Interviewer: An arginine juts from a helix of our target, an archaeal ArsR family transcriptional regulator, offering a binder both a positive charge and a long stem to lean against.

The target sequence is: MQEKETVEIKIEVPKTPGIYEIGDIVVVRGDEYIKKIASALSSSTRLSILRFLRDREANVGDVAELISQSKANASAQIRILESAGLVKSTYEPGKRGVKKISKTNVRKIVLLID

The starting minibinder, 78 residues long, is: NYSPEFRERLERVRKAKDEILKEEYAKVPGNDAAALLGAHIRQQIRAAKVAEKEGISVDYFVIDYDVVFEEFERRQRQ

This is the structural model for those sequences.
Amino acid sequence: MQEKETVEIKIEVPKTPGIYEIGDIVVVRGDEYIKKIASALSSSTRLSILRFLRDREANVGDVAELISQSKANASAQIRILESAGLVKSTYEPGKRGVKKISKTNVRKIVLLID
Amino acid sequence: NYSPEFRERLERVRKAKDEILKEEYAKVPGNDAAALLGAHIRQQIRAAKVAEKEGISVDYFVIDYDVVFEEFERRQRQ
Repeated sequence: MQEKETVEIKIEVPKTPGIYEIGDIVVVRGDEYIKKIASALSSSTRLSILRFLRDREANVGDVAELISQSKANASAQIRILESAGLVKSTYEPGKRGVKKISKTNVRKIVLLID
Repeated sequence: NYSPEFRERLERVRKAKDEILKEEYAKVPGNDAAALLGAHIRQQIRAAKVAEKEGISVDYFVIDYDVVFEEFERRQRQ
């Protein structure tokens, strides 16, 4: 009988279910959070946004133009990605007040199967 | 800290992952990022089964954007 050896990820996160950010890696524990990640990634539109943000920042207008959708739709897509921990946004001064700037540093998502 | 025999088994799994990815990408016609991500996820699932046969337990999956987006960009250039 072949002896089993375990290869464990060396990233430590809390044992409670959640979405955790460690550098450029998002670590996900718990079925409900894994479903949230899967749902966020199940859209070619949102994957296009993630690819666009891989090497740049963008405001909601840039994203709307990218996906050929309204600013309202683009904002909703960004919020879904933010809720999944895949995009972060900051607010900066713009010509007409404050504008939301979205970005991502996520390179890998680790789904913990426990 | 792995034994030489365990390292050889890990290398066989790694090679299998590469071949499985080629097979799964070949099943995706055109250039749809969501479909390529699906192929990457299927690769991870199939690779876990290969690891199990090698006596290796892996309790996580990795979604690596570089794997998906590099293939997407490669198809754009062709």

How do they meet?

Designer: That arginine, R51, faces the binder's third helix. The binder's second helix lies against target S44 and L47, its strand pairs with the target strand around I109 and L111, and a loop follows the target's N-terminal stretch. All structures and binding outcomes here are computed, not measured.

Interviewer: Each candidate carries swaps in the binder and faces the incumbent, the best design so far. Suppose someone swaps in A33→L. Is that an upgrade?

Designer: Yes, a predicted upgrade, and it becomes the incumbent. Alanine, in the second helix, touches only target L47. Leucine also reaches S48, so its larger nonpolar side chain probably covers this helical surface better.

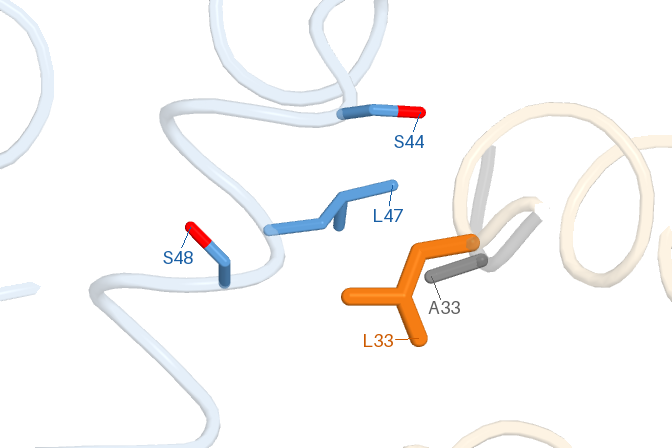
A33→L beside target S44, L47 and S48, with the old side chain gray, the new one orange and target residues blue. The close-ups each come from a single predicted structure, whose polar contacts are dashed; the text goes by what most predictions agree on, which may be fewer bonds.

Interviewer: If S57→V + D59→T is adopted, is it worth keeping?

Designer: Yes, predicted binding improves, and both carry forward. These loop positions retain backbone hydrogen bonds to target E5 and I113, respectively. Valine loses one to target V7 but rests against E5 as well as T6, while threonine removes a negative charge. Either swap could be responsible.

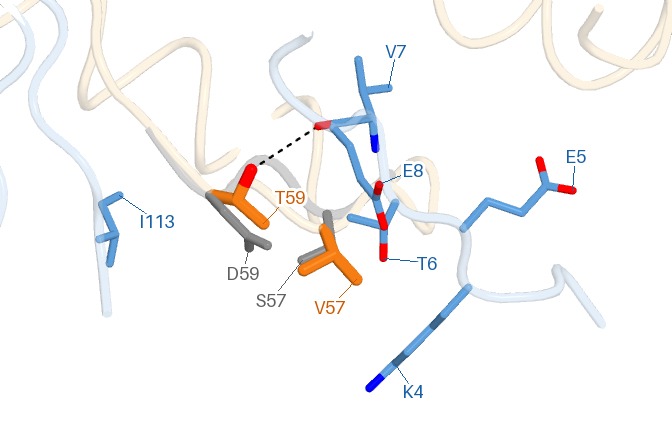
S57→V + D59→T with target K4 through E8 and I113.

Interviewer: Is the L33→Y + V58→F candidate predicted to bind more strongly?

Designer: No, it appears to bind more weakly. Phenylalanine in the loop finds target V7, but tyrosine leaves target S44, L47 and S48 for R51, and binder D32 and A34 lose their hydrogen bonds to S44. Those losses may outweigh the loop's gains.

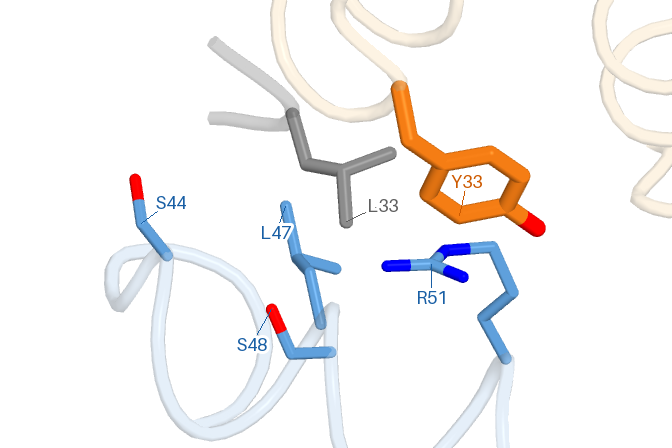
L33→Y with target S44, L47, S48 and R51.

Interviewer: Rate F6→K + E54→N for binding.

Designer: Neutral, the prediction suggests, so the incumbent stays. In the first helix, lysine trades phenylalanine's contacts with target E5 and V7 for a salt bridge to E3. Asparagine, ending the second helix, gives up a marginal touch on target Q2, and the nearby loop loses some contact. Gains and losses may cancel.

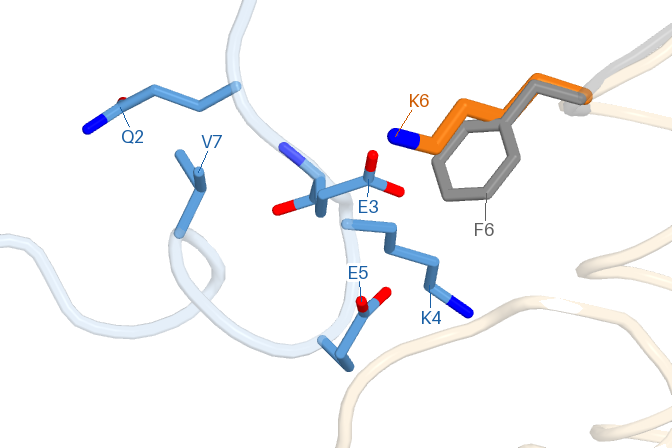
F6→K with target Q2 through E5 and V7.

Interviewer: Would the binder bind better or worse after F69→L?

Designer: Worse, by prediction. This third-helix phenylalanine lies across target L50, R51 and R54. Leucine keeps the arginines but misses L50, suggesting that the ring's reach matters as well as its nonpolar character.

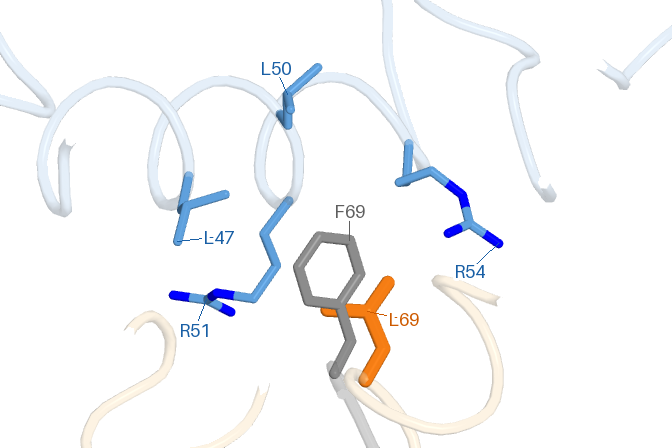
F69→L with target L47, L50, R51 and R54.

Interviewer: Does E54→P + F72→I leave binding intact?

Designer: No, it severely impairs predicted binding. Beforehand, binder E54 grazes target Q2, and F72 in the third helix leans on target R51. The candidate has no reliably placed complex, so contacts cannot explain it. Proline may disturb the helix end, or the ring may be missed.

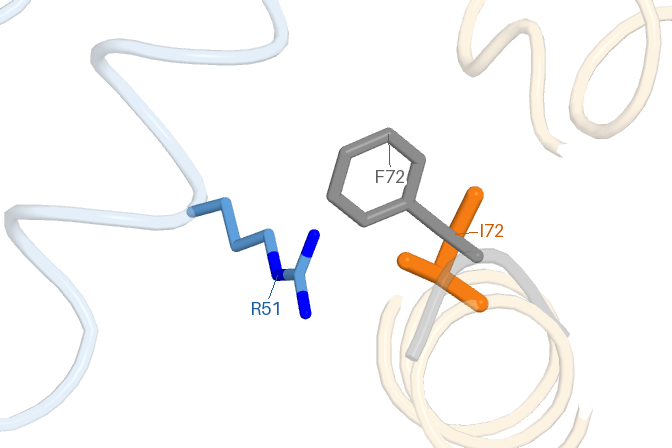
F72→I with target R51.

Interviewer: Suppose we take V62→Y + F69→Y. An upgrade?

Designer: No, a large predicted downgrade. On the strand, position 62 shifts from target K108 to V110. Tyrosine 69 hydrogen-bonds to the backbone of target L47 and R51 but loses L50. A hydroxyl may suit that spot poorly, though the strand swap could also be at fault.

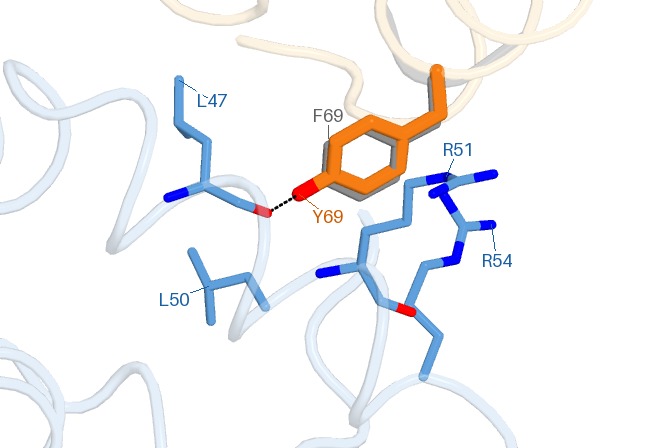
F69→Y with target L47, L50, R51 and R54.

Interviewer: Would L33→Y + G55→Y be worth keeping?

Designer: No, modelled binding declines sharply. Tyrosine 33 again moves to target R51, and the hydrogen bonds to target S44 again vanish. In the loop, tyrosine 55 meets target Q2 and K4 but loses glycine's backbone bond to Q2. The repeated disruption casts suspicion on tyrosine 33 without isolating it.

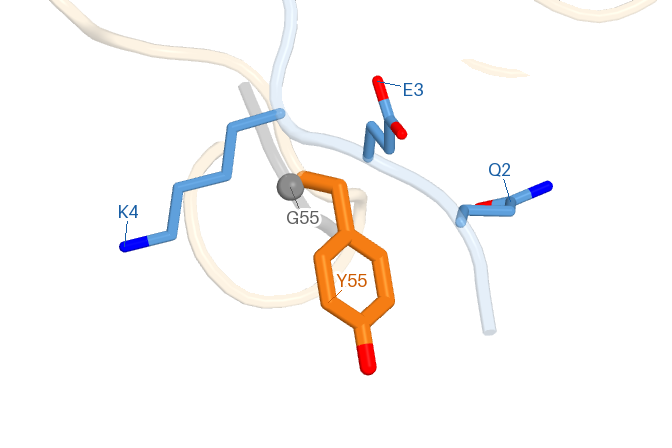
G55→Y with target Q2, E3 and K4.

Interviewer: Is D64→Q + F69→W predicted to bind more strongly?

Designer: No, far more weakly. Glutamine on the strand still touches target K108 but cannot form aspartate's salt bridge. Tryptophan keeps target L50, R51 and R54, while binder Y65 shifts its contacts. The lost charge pair, the extra bulk or both could be responsible.

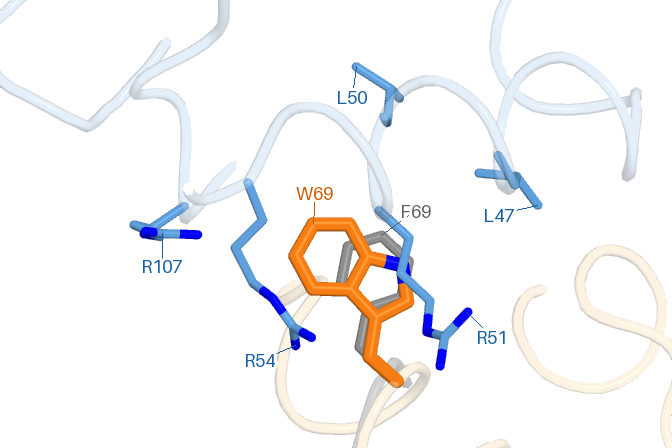
F69→W with target L47, L50, R51, R54 and R107.

Interviewer: How do you rate L37→I + I63→L?

Designer: Very harmful, the prediction says. In the second helix, isoleucine 37 keeps target L47 but loses L41, and binder L33 and A34 shed contacts too. Position 63 retains its strand hydrogen bond to target I109. Both swaps merely move a branch point, so shape seems to matter at one position or both.

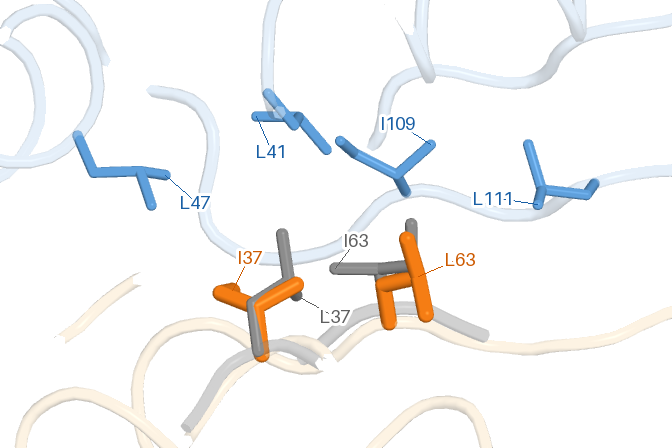
L37→I + I63→L with target L41, L47, I109 and L111.

Interviewer: Better or worse after Q76→D?

Designer: Neither; binding is expected to be similar, and the incumbent holds. Glutamine near the binder's end only brushes target R51, and aspartate makes no lasting contact. An opposite charge nearby does not guarantee a salt bridge.

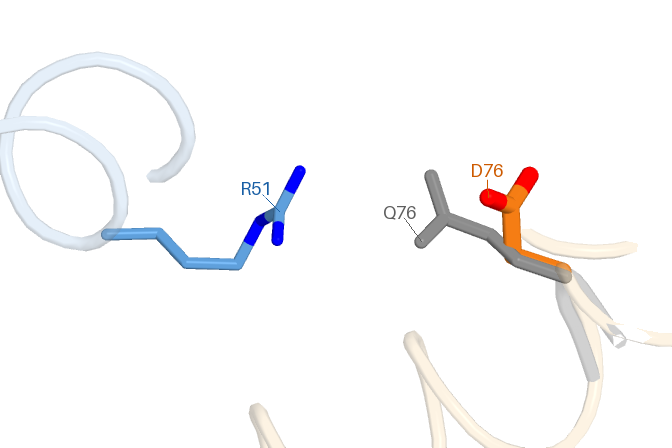
Q76→D with target R51.

Interviewer: Does E54→I + Y65→L leave binding intact?

Designer: Yes, and predicted binding improves, making this the incumbent. Isoleucine 54 gains a hydrogen bond to target Q2 through its backbone. Leucine 65, starting the third helix, lets go of target R54 but still nestles against V106, R107 and I109, keeping the backbone bond to R107. It may fit more comfortably than tyrosine, but the credit cannot be divided.

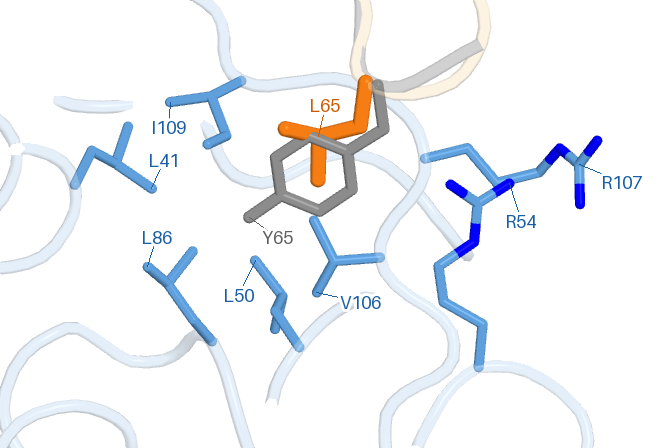
Y65→L with target L41, L50, R54, L86, V106, R107 and I109.

Interviewer: Suppose V57→I goes in. Is that an upgrade?

Designer: No, more of a wash in the prediction, so valine stays. Both lie along target K4, E5 and T6 with the same backbone bond to E5. The extra carbon apparently adds little.

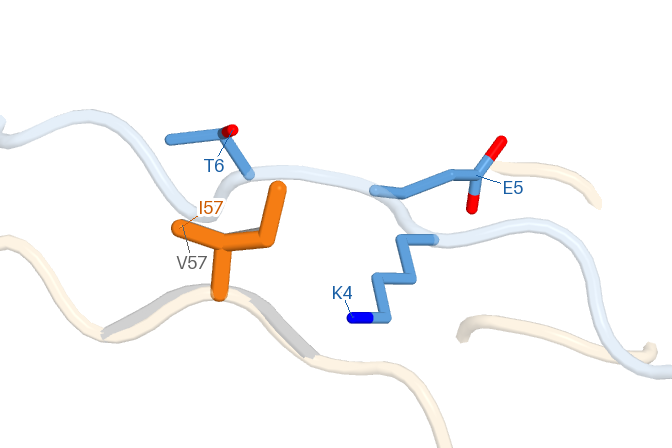
V57→I with target K4, E5 and T6.

Interviewer: If I56→R is adopted, is it worth keeping?

Designer: No, computed binding declines. This loop isoleucine only skims target E5 and V7, and arginine finds no stable partner. However, binder G55 and V57 lose their backbone bonds to target E5, so isoleucine may help by holding the loop in shape.

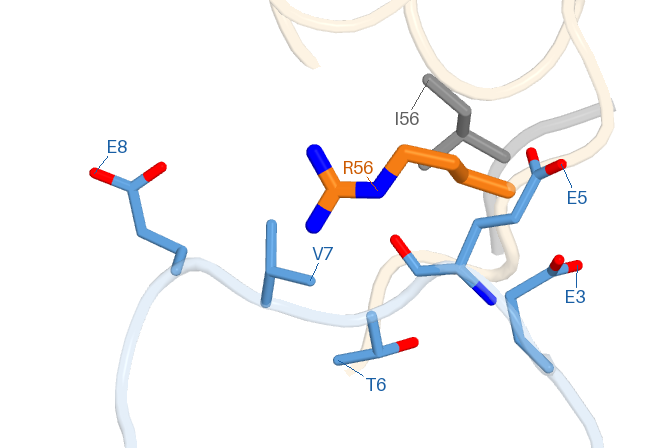
I56→R with target E3 and E5 through E8.

Interviewer: Is L65→Y + F72→E predicted to bind more strongly?

Designer: No, it appears weaker. Tyrosine adds target L41 and L50 but loses the backbone bond to R107. Glutamate replaces the ring's contact on target R51 with a salt bridge, while binder E73 loses its own bridge to that arginine. The charge pair seems to be relocated rather than added.

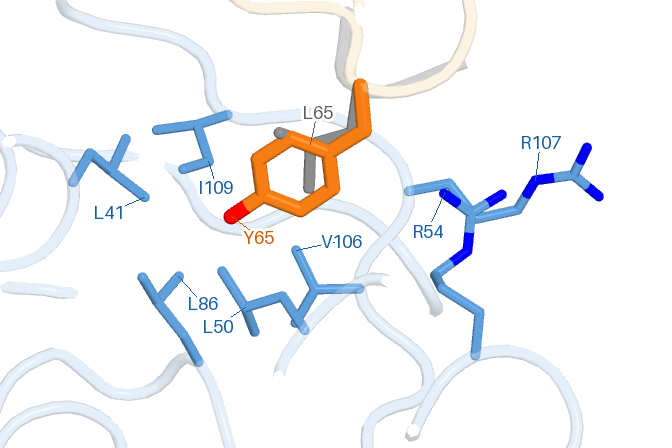
L65→Y with target L41, L50, R54, L86, V106, R107 and I109.

Interviewer: Rate S3→R for binding.

Designer: Most likely neutral, as modelled, and it isn't kept. Serine near the binder's beginning hardly meets target E5, whereas arginine forms salt bridges with target E3 and E5. Perhaps competition from water leaves those pairs worth little.

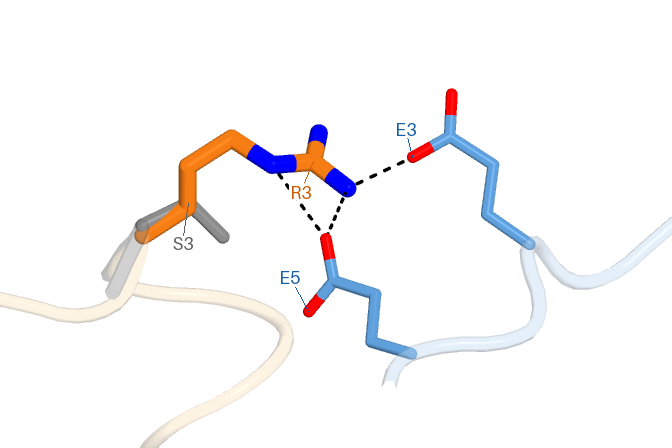
S3→R with target E3 and E5.

Interviewer: Would binding be better or worse after K53→L + F61→N?

Designer: Much worse, by prediction. Position 53, in the second helix, loses a faint contact with target Q2. On the strand, asparagine keeps the backbone bond to target L111 but touches K4 instead of I113. The binder shifts, and its F6 and R9 lose hold of target E5. The ring at 61 may help seat it, though both swaps are suspects.

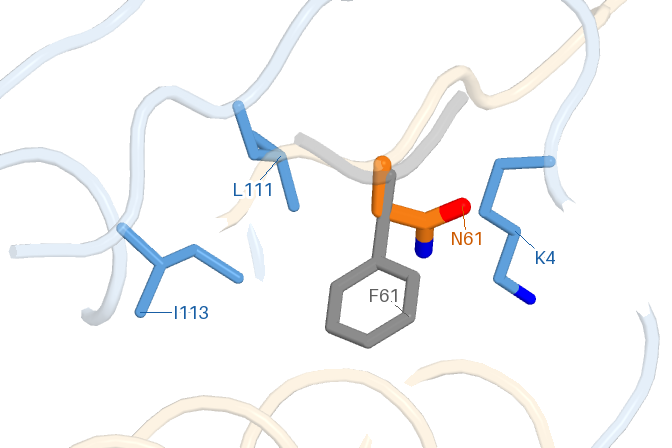
F61→N with target K4, L111 and I113.

Interviewer: Does V57→D leave binding intact?

Designer: Yes, predicted binding is essentially untouched, and valine remains. Aspartate rests against target K4 and T6 and no longer E5, yet preserves the backbone bond to E5. That bond may matter more here than side-chain character.

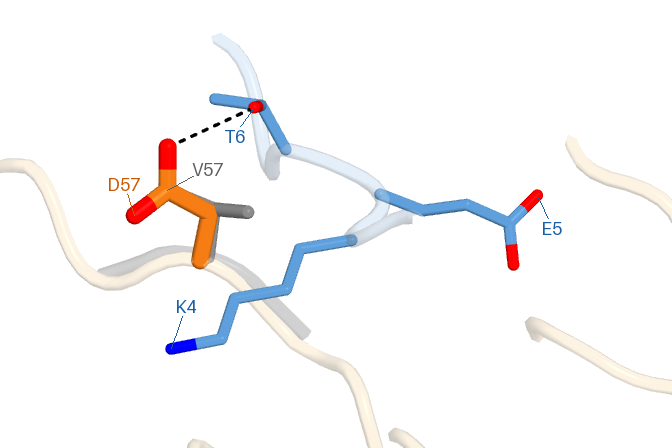
V57→D with target K4, E5 and T6.

Interviewer: Suppose someone swaps in L65→I + F69→D. An upgrade?

Designer: No, a predicted downgrade. Isoleucine gains target R54 but loses V106 and I109. Aspartate forms a salt bridge with target R51 and surrenders the ring's spread across L50, R51 and R54. The charge pair probably cannot repay the lost nonpolar contact.

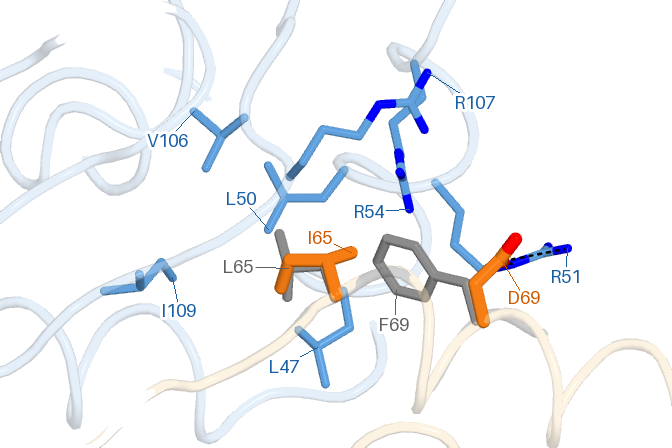
L65→I + F69→D with target L47, L50, R51, R54, V106, R107 and I109.

Interviewer: Which design comes out best overall?

Designer: The one carrying A33→L + E54→I + S57→V + D59→T + Y65→L. It is predicted to bind far better than the start, with a confidently modelled interface.

Its sequence is: NYSPEFRERLERVRKAKDEILKEEYAKVPGNDLAALLGAHIRQQIRAAKVAEKIGIVVTYFVIDLDVVFEEFERRQRQ

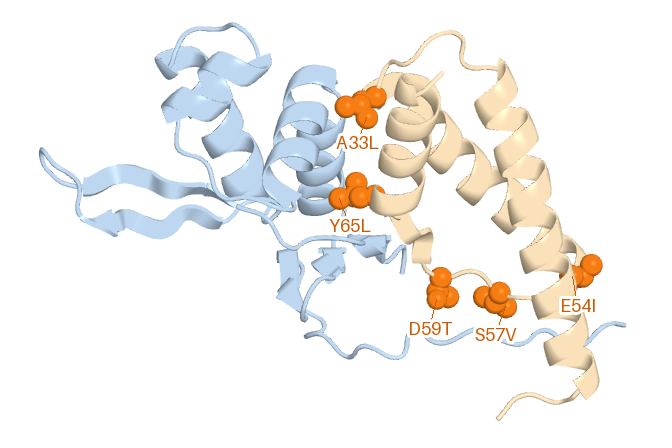
The final complex, target pale blue and binder pale orange, with side chains that differ from the start as orange spheres.

Interviewer: So what does this target want from a binder?

Designer: The predictions favor a paired strand supported by well-fitted nonpolar side chains. That means leucines at binder 33 and 37 around target L47, leucine at 65 against target V106 and I109, and phenylalanines at 69 and 72 against target R51. Along the strand, they favor keeping binder F61 against target I113 and the negative D64 beside target K108. Single swaps support binder L33, F69 and the loop's I56; the other preferences rest on paired swaps and are less certain.

Binder position 57 accepts valine, isoleucine or aspartate, and new charges at 3 and 76 make little difference. The predictions argue against tyrosine at 33, arginine at 56, a smaller side chain at 69, and trading either ring on target R51 for a salt bridge.